Mutating a minibinder against a Bacteroidales ComF family protein

The target is a ComF family protein from Bacteroidales, possibly a single domain of it: MKKMLSQTISEARSFVADVLDFVFPRHCTVCGERLQKDEQFLCADCLLHLPRTGLASAEGNEIEQLFWGRVDIRRAMSFFRYHSASNYHRILMDLKFHGKPEIGIFMGRLMARELAGTKIFDGVDVIVPVPLAKSRLKKRGYNQSEMIARGISEITGLQIDTRSVVRTKANVSQIGKGRQQRQENVEGIFSLADSDALKGKHVLVVDDVLTTGATTISLISEIQKVCDAKCSVLTMAVASN

The starting binder is a 69-residue miniprotein: MKLVGYFVEKSKDENGKPIYTLTDIESDDGEPIKLDFEEFKKEVIPRSENMEKYDKNEYYALVDLDKEN

A model of the two together, with the target as the first chain:
């Protein structure tokens, strides 16, 4: 009796999903192909071919080397390698500009599941998503790094601290001259609103894209200048320019 | 070749003239770049390796910063 009712409810939900998909079809963020009923955001093919770095078990990897001699870190890695010319830029477009925070949560879950049992989460007490400036947060409606962190938190059980670090400065860029500004304009852009919350903790810094590492270094420098904290770094992507 | 992906938003200034706002999709460290039509036509269009239109006011532009205009 309950088995038959549960099957009928499941069949009705499947029918409604089929009708909605016919009227409002969902497409893969990366390749644009129509998603199957059991797929979310990325089709199975694009998920399979997502260009993973494979760095989680490699001590001294290329991502960790960006921080050596500049700040003290425990572990660092980026989940996949992003080429500006590839279709994987569309994950960033959807996450940051098309009002789809759910792709960040999806990617965070994926990252946490695939990196389970690696050392990246070992000893971590709290996740700190890289803060977004207030003006950008108002325009975007969410912090994309927090969305990724939520997906990670759902799998790992790690708590997220969104309040202890704030971004206090944004700098101007110009097209054709922007190379210099990415590196020079990151000093002094973070401050701690609550250093006691992070004191003595192992912090996992989470961001969407790693480029030069300058933003992450500035954040970690500020944390470690003000309180006794250990830091690891996990980003969804690393840019391969 | 140095490729940078931009989210491009077309809007109007207080005088009704087009403004193009370019946001580097890989960074949140700087303010978006604002260009008028002549600047956009001169600095962006000839350097664009790929442009994707999402609607009349929103584009993705892959720009080669090393390319001469």
């Amino acid at each position: 009796m309950k088995k038959m009712l549960s099957q009928t409810i499941s069949e009705a939900r499947s029918f409604v999903a089929d009708v909605l998909d016919f009227v409002f079809p969902r497409h893969c963020t990366v390749c644009g192909e129509r998603l199957q009923k059991d797929e979310q955001f990325l089709c199975a093919d694009c998920l399979l071919h997502l260009p993973r770095t494979g760095l989680a078990s490699a001590e001294g990897n290329e991502i960790e080397q960006l921080f050596w001699g500049r700040v003290d870190i425990r572990r660092a890695m980026s989940f996949f390698r992003y080429h500006s010319a590839s279709n994987y830029h569309r994950i960033l477009m959807d996450l940051k500009f098309h009002g789809k925070p759910e792709i960040g949560i999806f990617m965070g879950r994926l990252m946490a599941r695939e990196l389970a049992g690696t050392k990246i989460f070992d000893g971590v007490d709290v996740i700190v998503p890289v803060p977004l400036a207030k003006s950008r947060l108002k325009k975007r409606g969410y912090n994309q790094s927090e969305m990724i962190a939520r997906g990670i938190s759902e799998i790992t059980g790690l708590q997220i601290d969104t309040r202890s670090v704030v971004r206090t400065k944004a700098n101007v860029s110009q097209i054709g001259k922007g190379r210099q500004q990415r590196q020079e304009n990151v000093e002094g852009i973070f401050s701690l609103a609550d250093s006691d919350a992070l004191k003595g903790k192992h912090v996992l810094v989470v961001d969407d894209v790693l480029t030069t590492g300058a933003t992450t270094i500035s954040l970690i420098s500020e944390i470690q200048k003000v309180c006794d904290a250990k830091c690891s770094v996990l980003t969804m992507a690393v840019a391969s320019n | 070749m140095k490729l940078v992906g931009y989210f491009v938003e077309k809007s109007k200034d207080e005088n009704g003239k087009p403004i193009y706002t370019l946001t580097d999709i890989e960074s949140d460290d700087g303010e978006p770049i604002k260009l008028d039509f002549e600047e956009f036509k001169k600095e962006v269009i000839p350097r664009s390796e790929n442009m994707e239109k999402y609607d009349k006011n929103e584009y993705y532009a892959l720009v080669d910063l090393d390319k001469e205009n």

The site has a largely hydrophobic patch, formed by target Y82, H89, L92, M93 and F97, and a basic region around target K96, R136, R140 and R167. Binder F7, I25, Y54 and Y60 lie against the patch, while a loop carrying binder D28 and D29 reaches the basic region. All structures and binding outcomes here are computational predictions, not measurements. Each round mutates the parent sequence, meaning the best design so far, and is compared with it.

Round 1 makes V4->W/E31->D/E52->F, and predicted affinity is lower. Binder W4, on the first strand, gains contact with target R179 and R182, and loop residue D31 keeps its backbone hydrogen bond to target N171. On the fourth strand, F52 rests against target R90 but cannot form the salt bridge that E52 made. That lost charge pair is a plausible cause, though the mutations are not tested separately. The parent is kept.

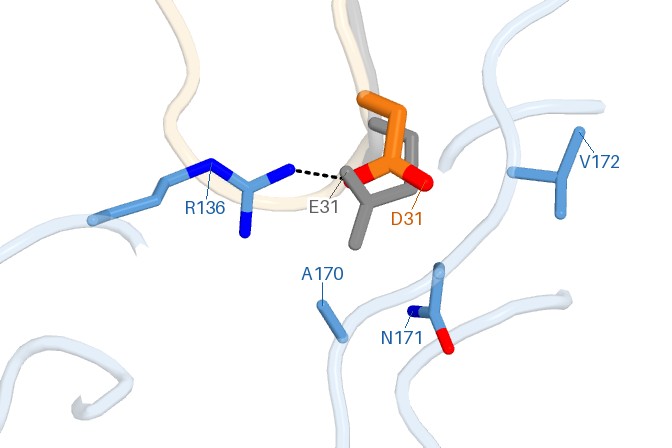
E31->D near target R136, N171 and V172, with the old side chain in gray, the new one in orange and target residues in blue. Dashes in these pictures mark polar contacts in a single prediction; some don't hold up in repeat predictions, and the text doesn't count them.

Round 2 tries E9->P, which is predicted to impair binding severely. Binder E9, on the first strand, forms a salt bridge with target K139, whereas the variant cannot be placed reliably on the target. Proline removes the charge and also lacks the backbone NH that strands use for pairing, so either loss could be responsible.

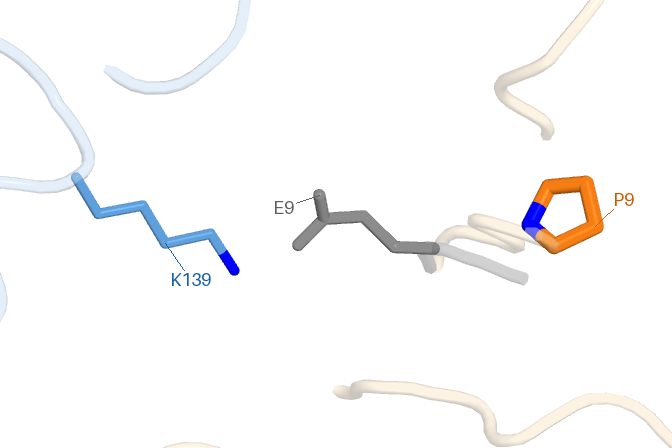
E9->P beside target K139, with the variant overlaid on the parent's pose.

In round 3, G30->S leaves predicted affinity about the same. This binder loop residue hydrogen bonds to target R136 through its backbone, which serine does just as glycine did. The position evidently has room for a small side chain, but serine adds no contact and is not adopted.

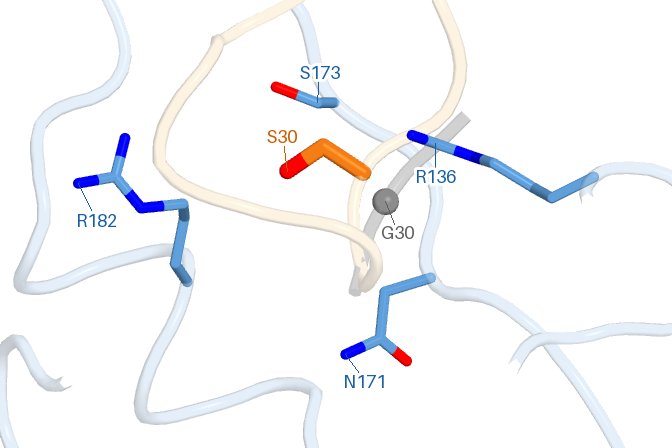
G30->S among target R136, N171, S173 and R182.

Round 4 combines E31->Q/E52->R/L65->F and ranks far worse. No dependable complex emerges, so only the old contacts offer clues. Binder E31 bonded to target N171 through its backbone, and loop residue L65 only grazed target I175 and G176. E52->R, however, puts a positive charge where a salt bridge to target R90 used to be. Repulsion is a reasonable suspect, consistent with round 1 but unproven.

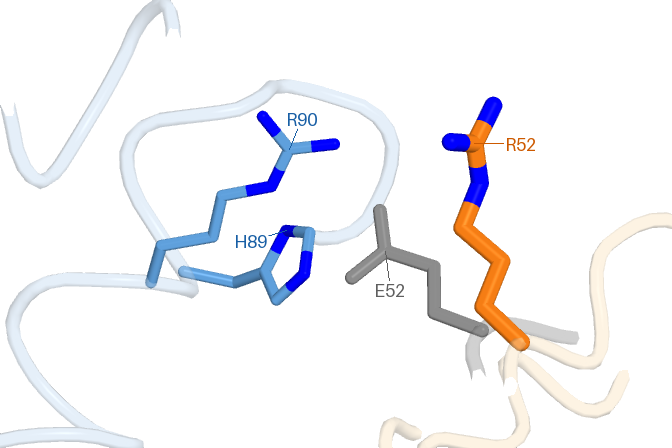
E52->R near target H89 and R90, with the variant overlaid on the parent's pose.

With Y60->V, round 5 gives what is expected to be a much weaker binder. Binder Y60, on the fifth strand, lies against target H89 and M93 and hydrogen bonds to the backbone of target S84. Valine retains only the M93 contact. The binder shifts, making some new loop contacts but losing others, along with the salt bridge from E9 to target K139. The long aromatic side chain seems to help hold the whole binder in position.

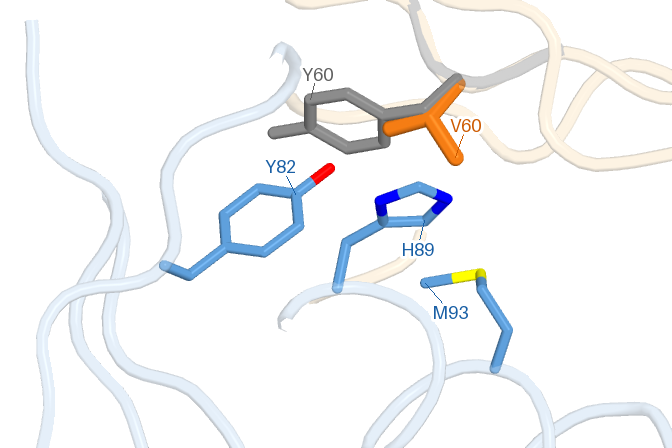
Y60->V near target Y82, H89 and M93, with the old binder overlaid on the new pose.

Round 6 introduces S27->I/I33->T, and predicted affinity is far lower, with no credible binding mode. Binder S27 sits in the loop, at the margins of target K96, R136 and R182, where isoleucine may be too bulky. On the third strand, I33 lay against target S173, Q174 and I175, and threonine offers less nonpolar surface. Either change could be at fault.

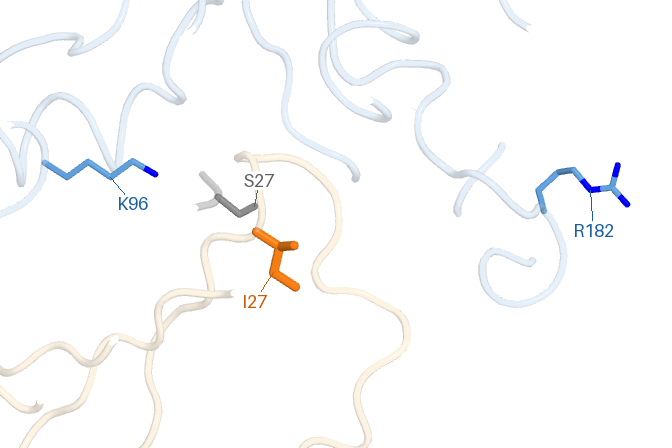
S27->I near target K96 and R182.

Round 7, I25->M/E43->K/E58->I, also ranks far worse, and its placement is uncertain. Binder I25 fitted against target L92 and F97, with a backbone hydrogen bond to K96. Methionine is longer and unbranched, and may fit less well. Helix residue E43 and strand residue E58 hardly met the target, but replacing them makes the binder less negative, which may not suit a basic site.

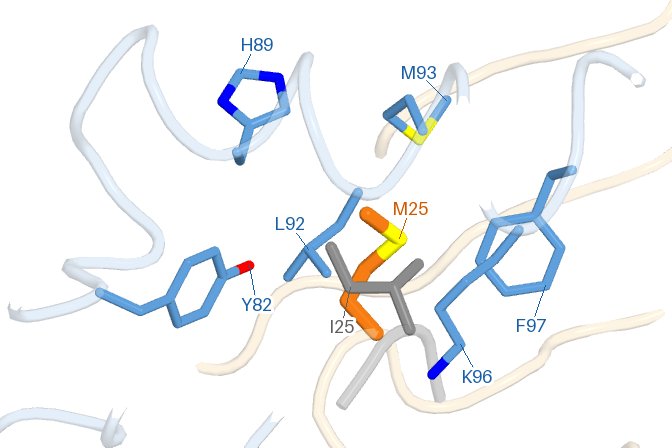
I25->M among target Y82, L92, M93, K96 and F97.

The mutations in round 8 are E9->D/D24->V/E26->T, and they are predicted to impair binding greatly. In the parent, binder E9 and D24 pair with target K139 and R182 respectively, while E26 hydrogen bonds to target Y82 and S84 and lies against V209. The variant shortens one acid and removes the other two. It yields no trustworthy pose, so the damage cannot be traced to one position.

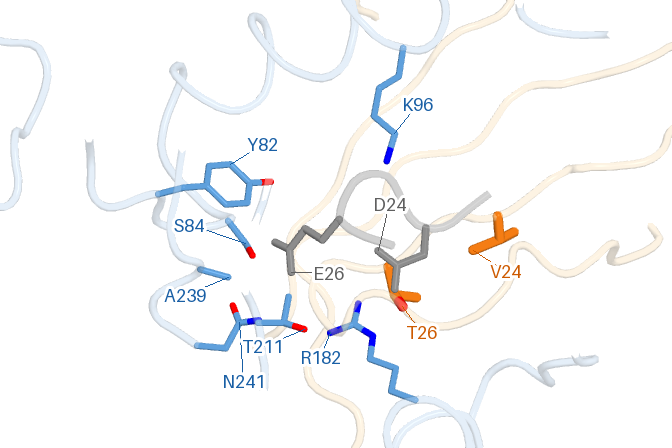
E26->T and D24->V near target Y82, S84, R182 and T211, with the variant overlaid on the parent's pose.

Round 9 tests Y60->D, and predicted affinity drops steeply, leaving no convincing complex. Aspartate puts a short, charged group where the binder's ring covered target H89 and M93. Since nonpolar valine also fares badly here, the likely requirement is tyrosine's size and reach, perhaps including its hydrogen bond.

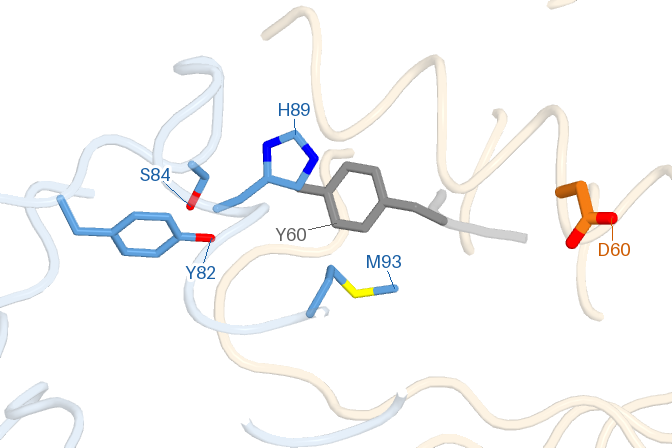
Y60->D near target S84, H89 and M93, with the variant overlaid on the parent's pose.

Round 10 pairs F7->H/G30->V, and predicted affinity is higher. Binder H7 keeps a flat ring against target M93 and F97. V30 keeps the backbone hydrogen bond to target R136 and adds packing against S173 and Q183, which serine did not provide. Binder E58 also gains a hydrogen bond to target H98. Valine filling spare room is an attractive explanation, but H7 may contribute too. This variant becomes the parent sequence.

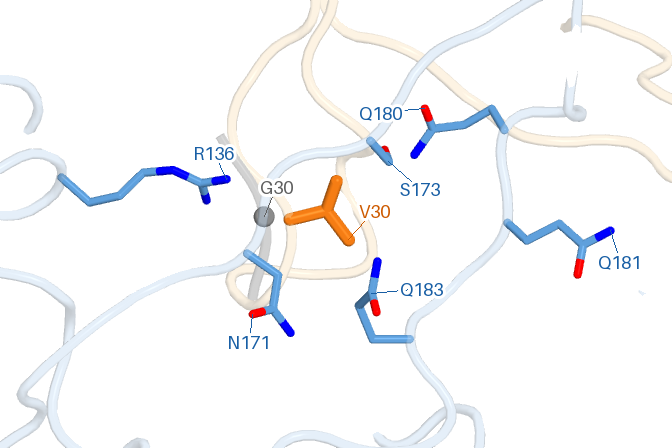
G30->V among target R136, S173 and Q183.

Round 11 applies V4->D/D29->E to the new parent and ranks far worse, with no reliable pose. Binder D29 forms a salt bridge with target R167, hydrogen bonds to N171 and T215, and nestles against V186. Glutamate keeps the charge, but its extra carbon may overshoot this closely fitted spot. V4 only brushed target R182, yet aspartate is a poor strand former and could disturb the binder itself.

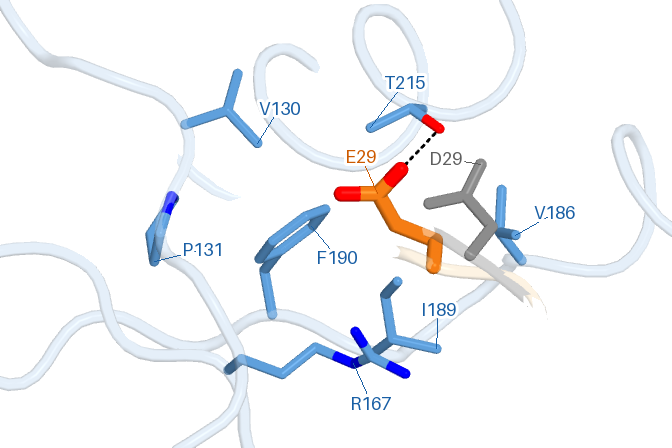
D29->E near target R167, V186 and T215.

R47->K, in round 12, makes essentially no difference to predicted binding. Neither side chain at this binder helix position keeps up a contact with the target, and the charge is conserved. Binder D29 loses its packing against target V186 at no evident cost. The parent keeps R47.

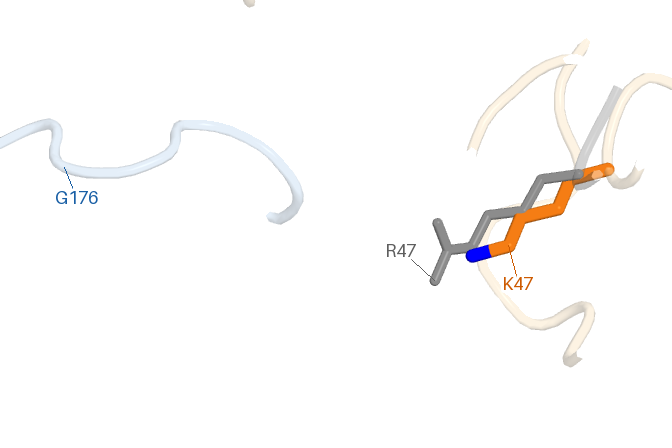
R47->K near target G176.

Round 13 makes H7->V/Y59->L, and the result is expected to be a far weaker binder. Binder V7 still touches target M93 and F97, while L59 gives up the faint contact Y59 had with M93. Neighbouring Y60 also comes away from M93, and D29 from target V186. Removing two rings may loosen the strands over the hydrophobic patch, although these modest contact changes do not fully explain so large a fall.

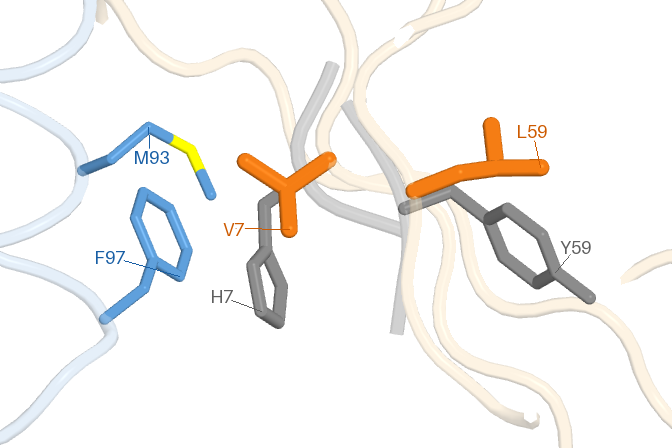
H7->V and Y59->L near target M93 and F97.

In round 14, N15->D/V30->G/Y60->V lowers predicted affinity sharply. Binder position 15 stays clear of the target, G30 loses the packing valine supplied, and V60 only skims target Y82, S84 and M93. The binder shifts, picking up other contacts but breaking its salt bridges to target K139 and R182. Y60->V was very damaging alone, so this round cannot tell us how much V30 is worth.

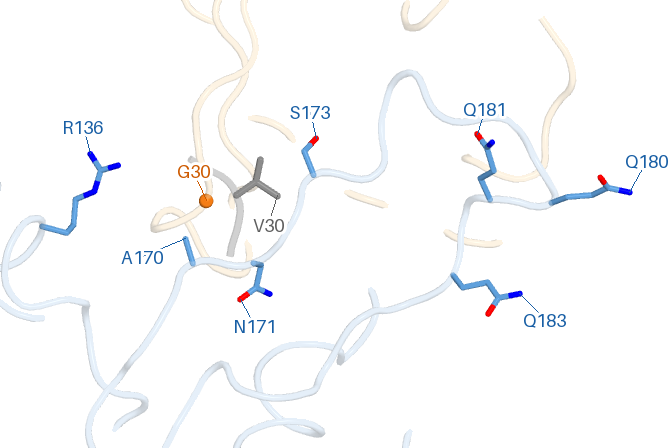
V30->G near target R136, S173 and Q183.

Round 15 tries E26->L, which is predicted to improve binding. In the parent, binder E26 hydrogen bonds to target Y82, pairs with R182 and lies against Y82 and V209. Leucine gives up the polar interactions, keeps the packing and extends it to target T211. The gain comes even though binder Y60 loses its hydrogen bond to target S84. This spot appears to prefer a sizeable nonpolar side chain, probably because burying a carboxylate costs more than its bonds repay. L26 joins the parent sequence.

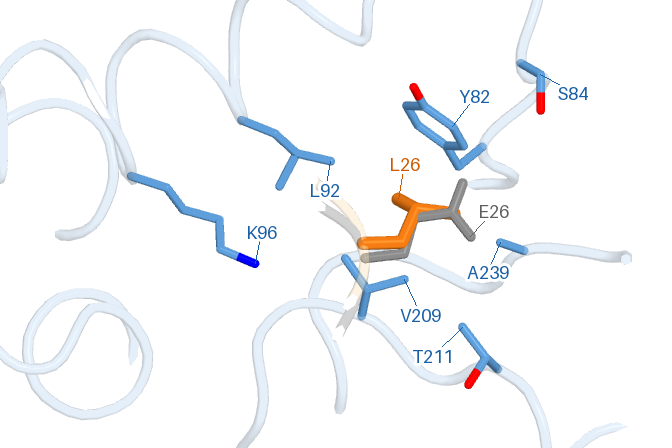
E26->L among target Y82, V209 and T211.

Round 16 combines T23->D/I25->V/F37->E and ranks better. Binder D23, on the second strand, stays against target F97 and adds a salt bridge to R136. The smaller V25 no longer reaches target H89 but holds on to L92, F97 and the backbone bond to K96. Helix residue E37, like F37, has no lasting target contact. In the loop, D28 gains backbone hydrogen bonds to target R136 and N171, and V30 meets Q174. The new charge pair and a better-seated loop could explain the gain, though no mutation is isolated. All three are carried forward.

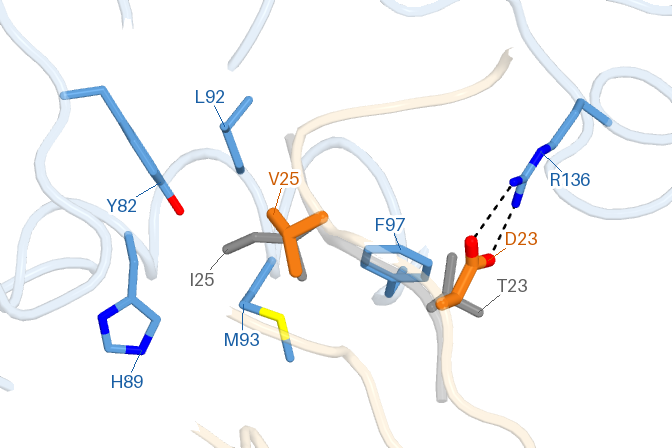
I25->V and T23->D near target H89, L92, F97 and R136.

The best design overall carries F7->H/T23->D/I25->V/E26->L/G30->V/F37->E. It ranks far better than the start and has a confidently modelled interface: MKLVGYHVEKSKDENGKPIYTLDDVLSDDVEPIKLDEEEFKKEVIPRSENMEKYDKNEYYALVDLDKEN

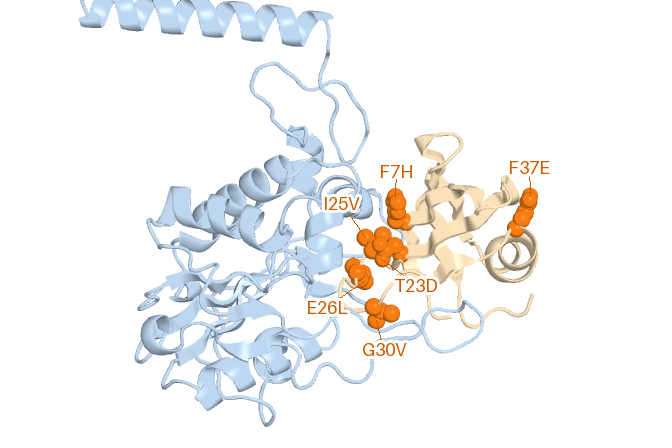
The final complex, with the target in pale blue, the binder in pale orange and side chains that differ from the start as orange spheres.

The predictions favor a binder that covers this target's hydrophobic patch and answers its positive charges. The clearest evidence supports tyrosine at binder position 60, against target H89 and M93, and leucine at 26, against target Y82, V209 and T211. Combined mutations suggest a ring at 7, a branched nonpolar residue at 25 and valine at 30.

On the polar side, the best design places binder D28 among target K96, R136 and R140, D23 by R136, D29 by R167, E9 by K139 and E52 by R90. D28 is never mutated, so its role is inferred from contacts alone. The predictions argue against a short side chain at 60 and proline at 9 and, less directly, against changing the length of the acids at 9 and 29 or removing the negative charge at 52.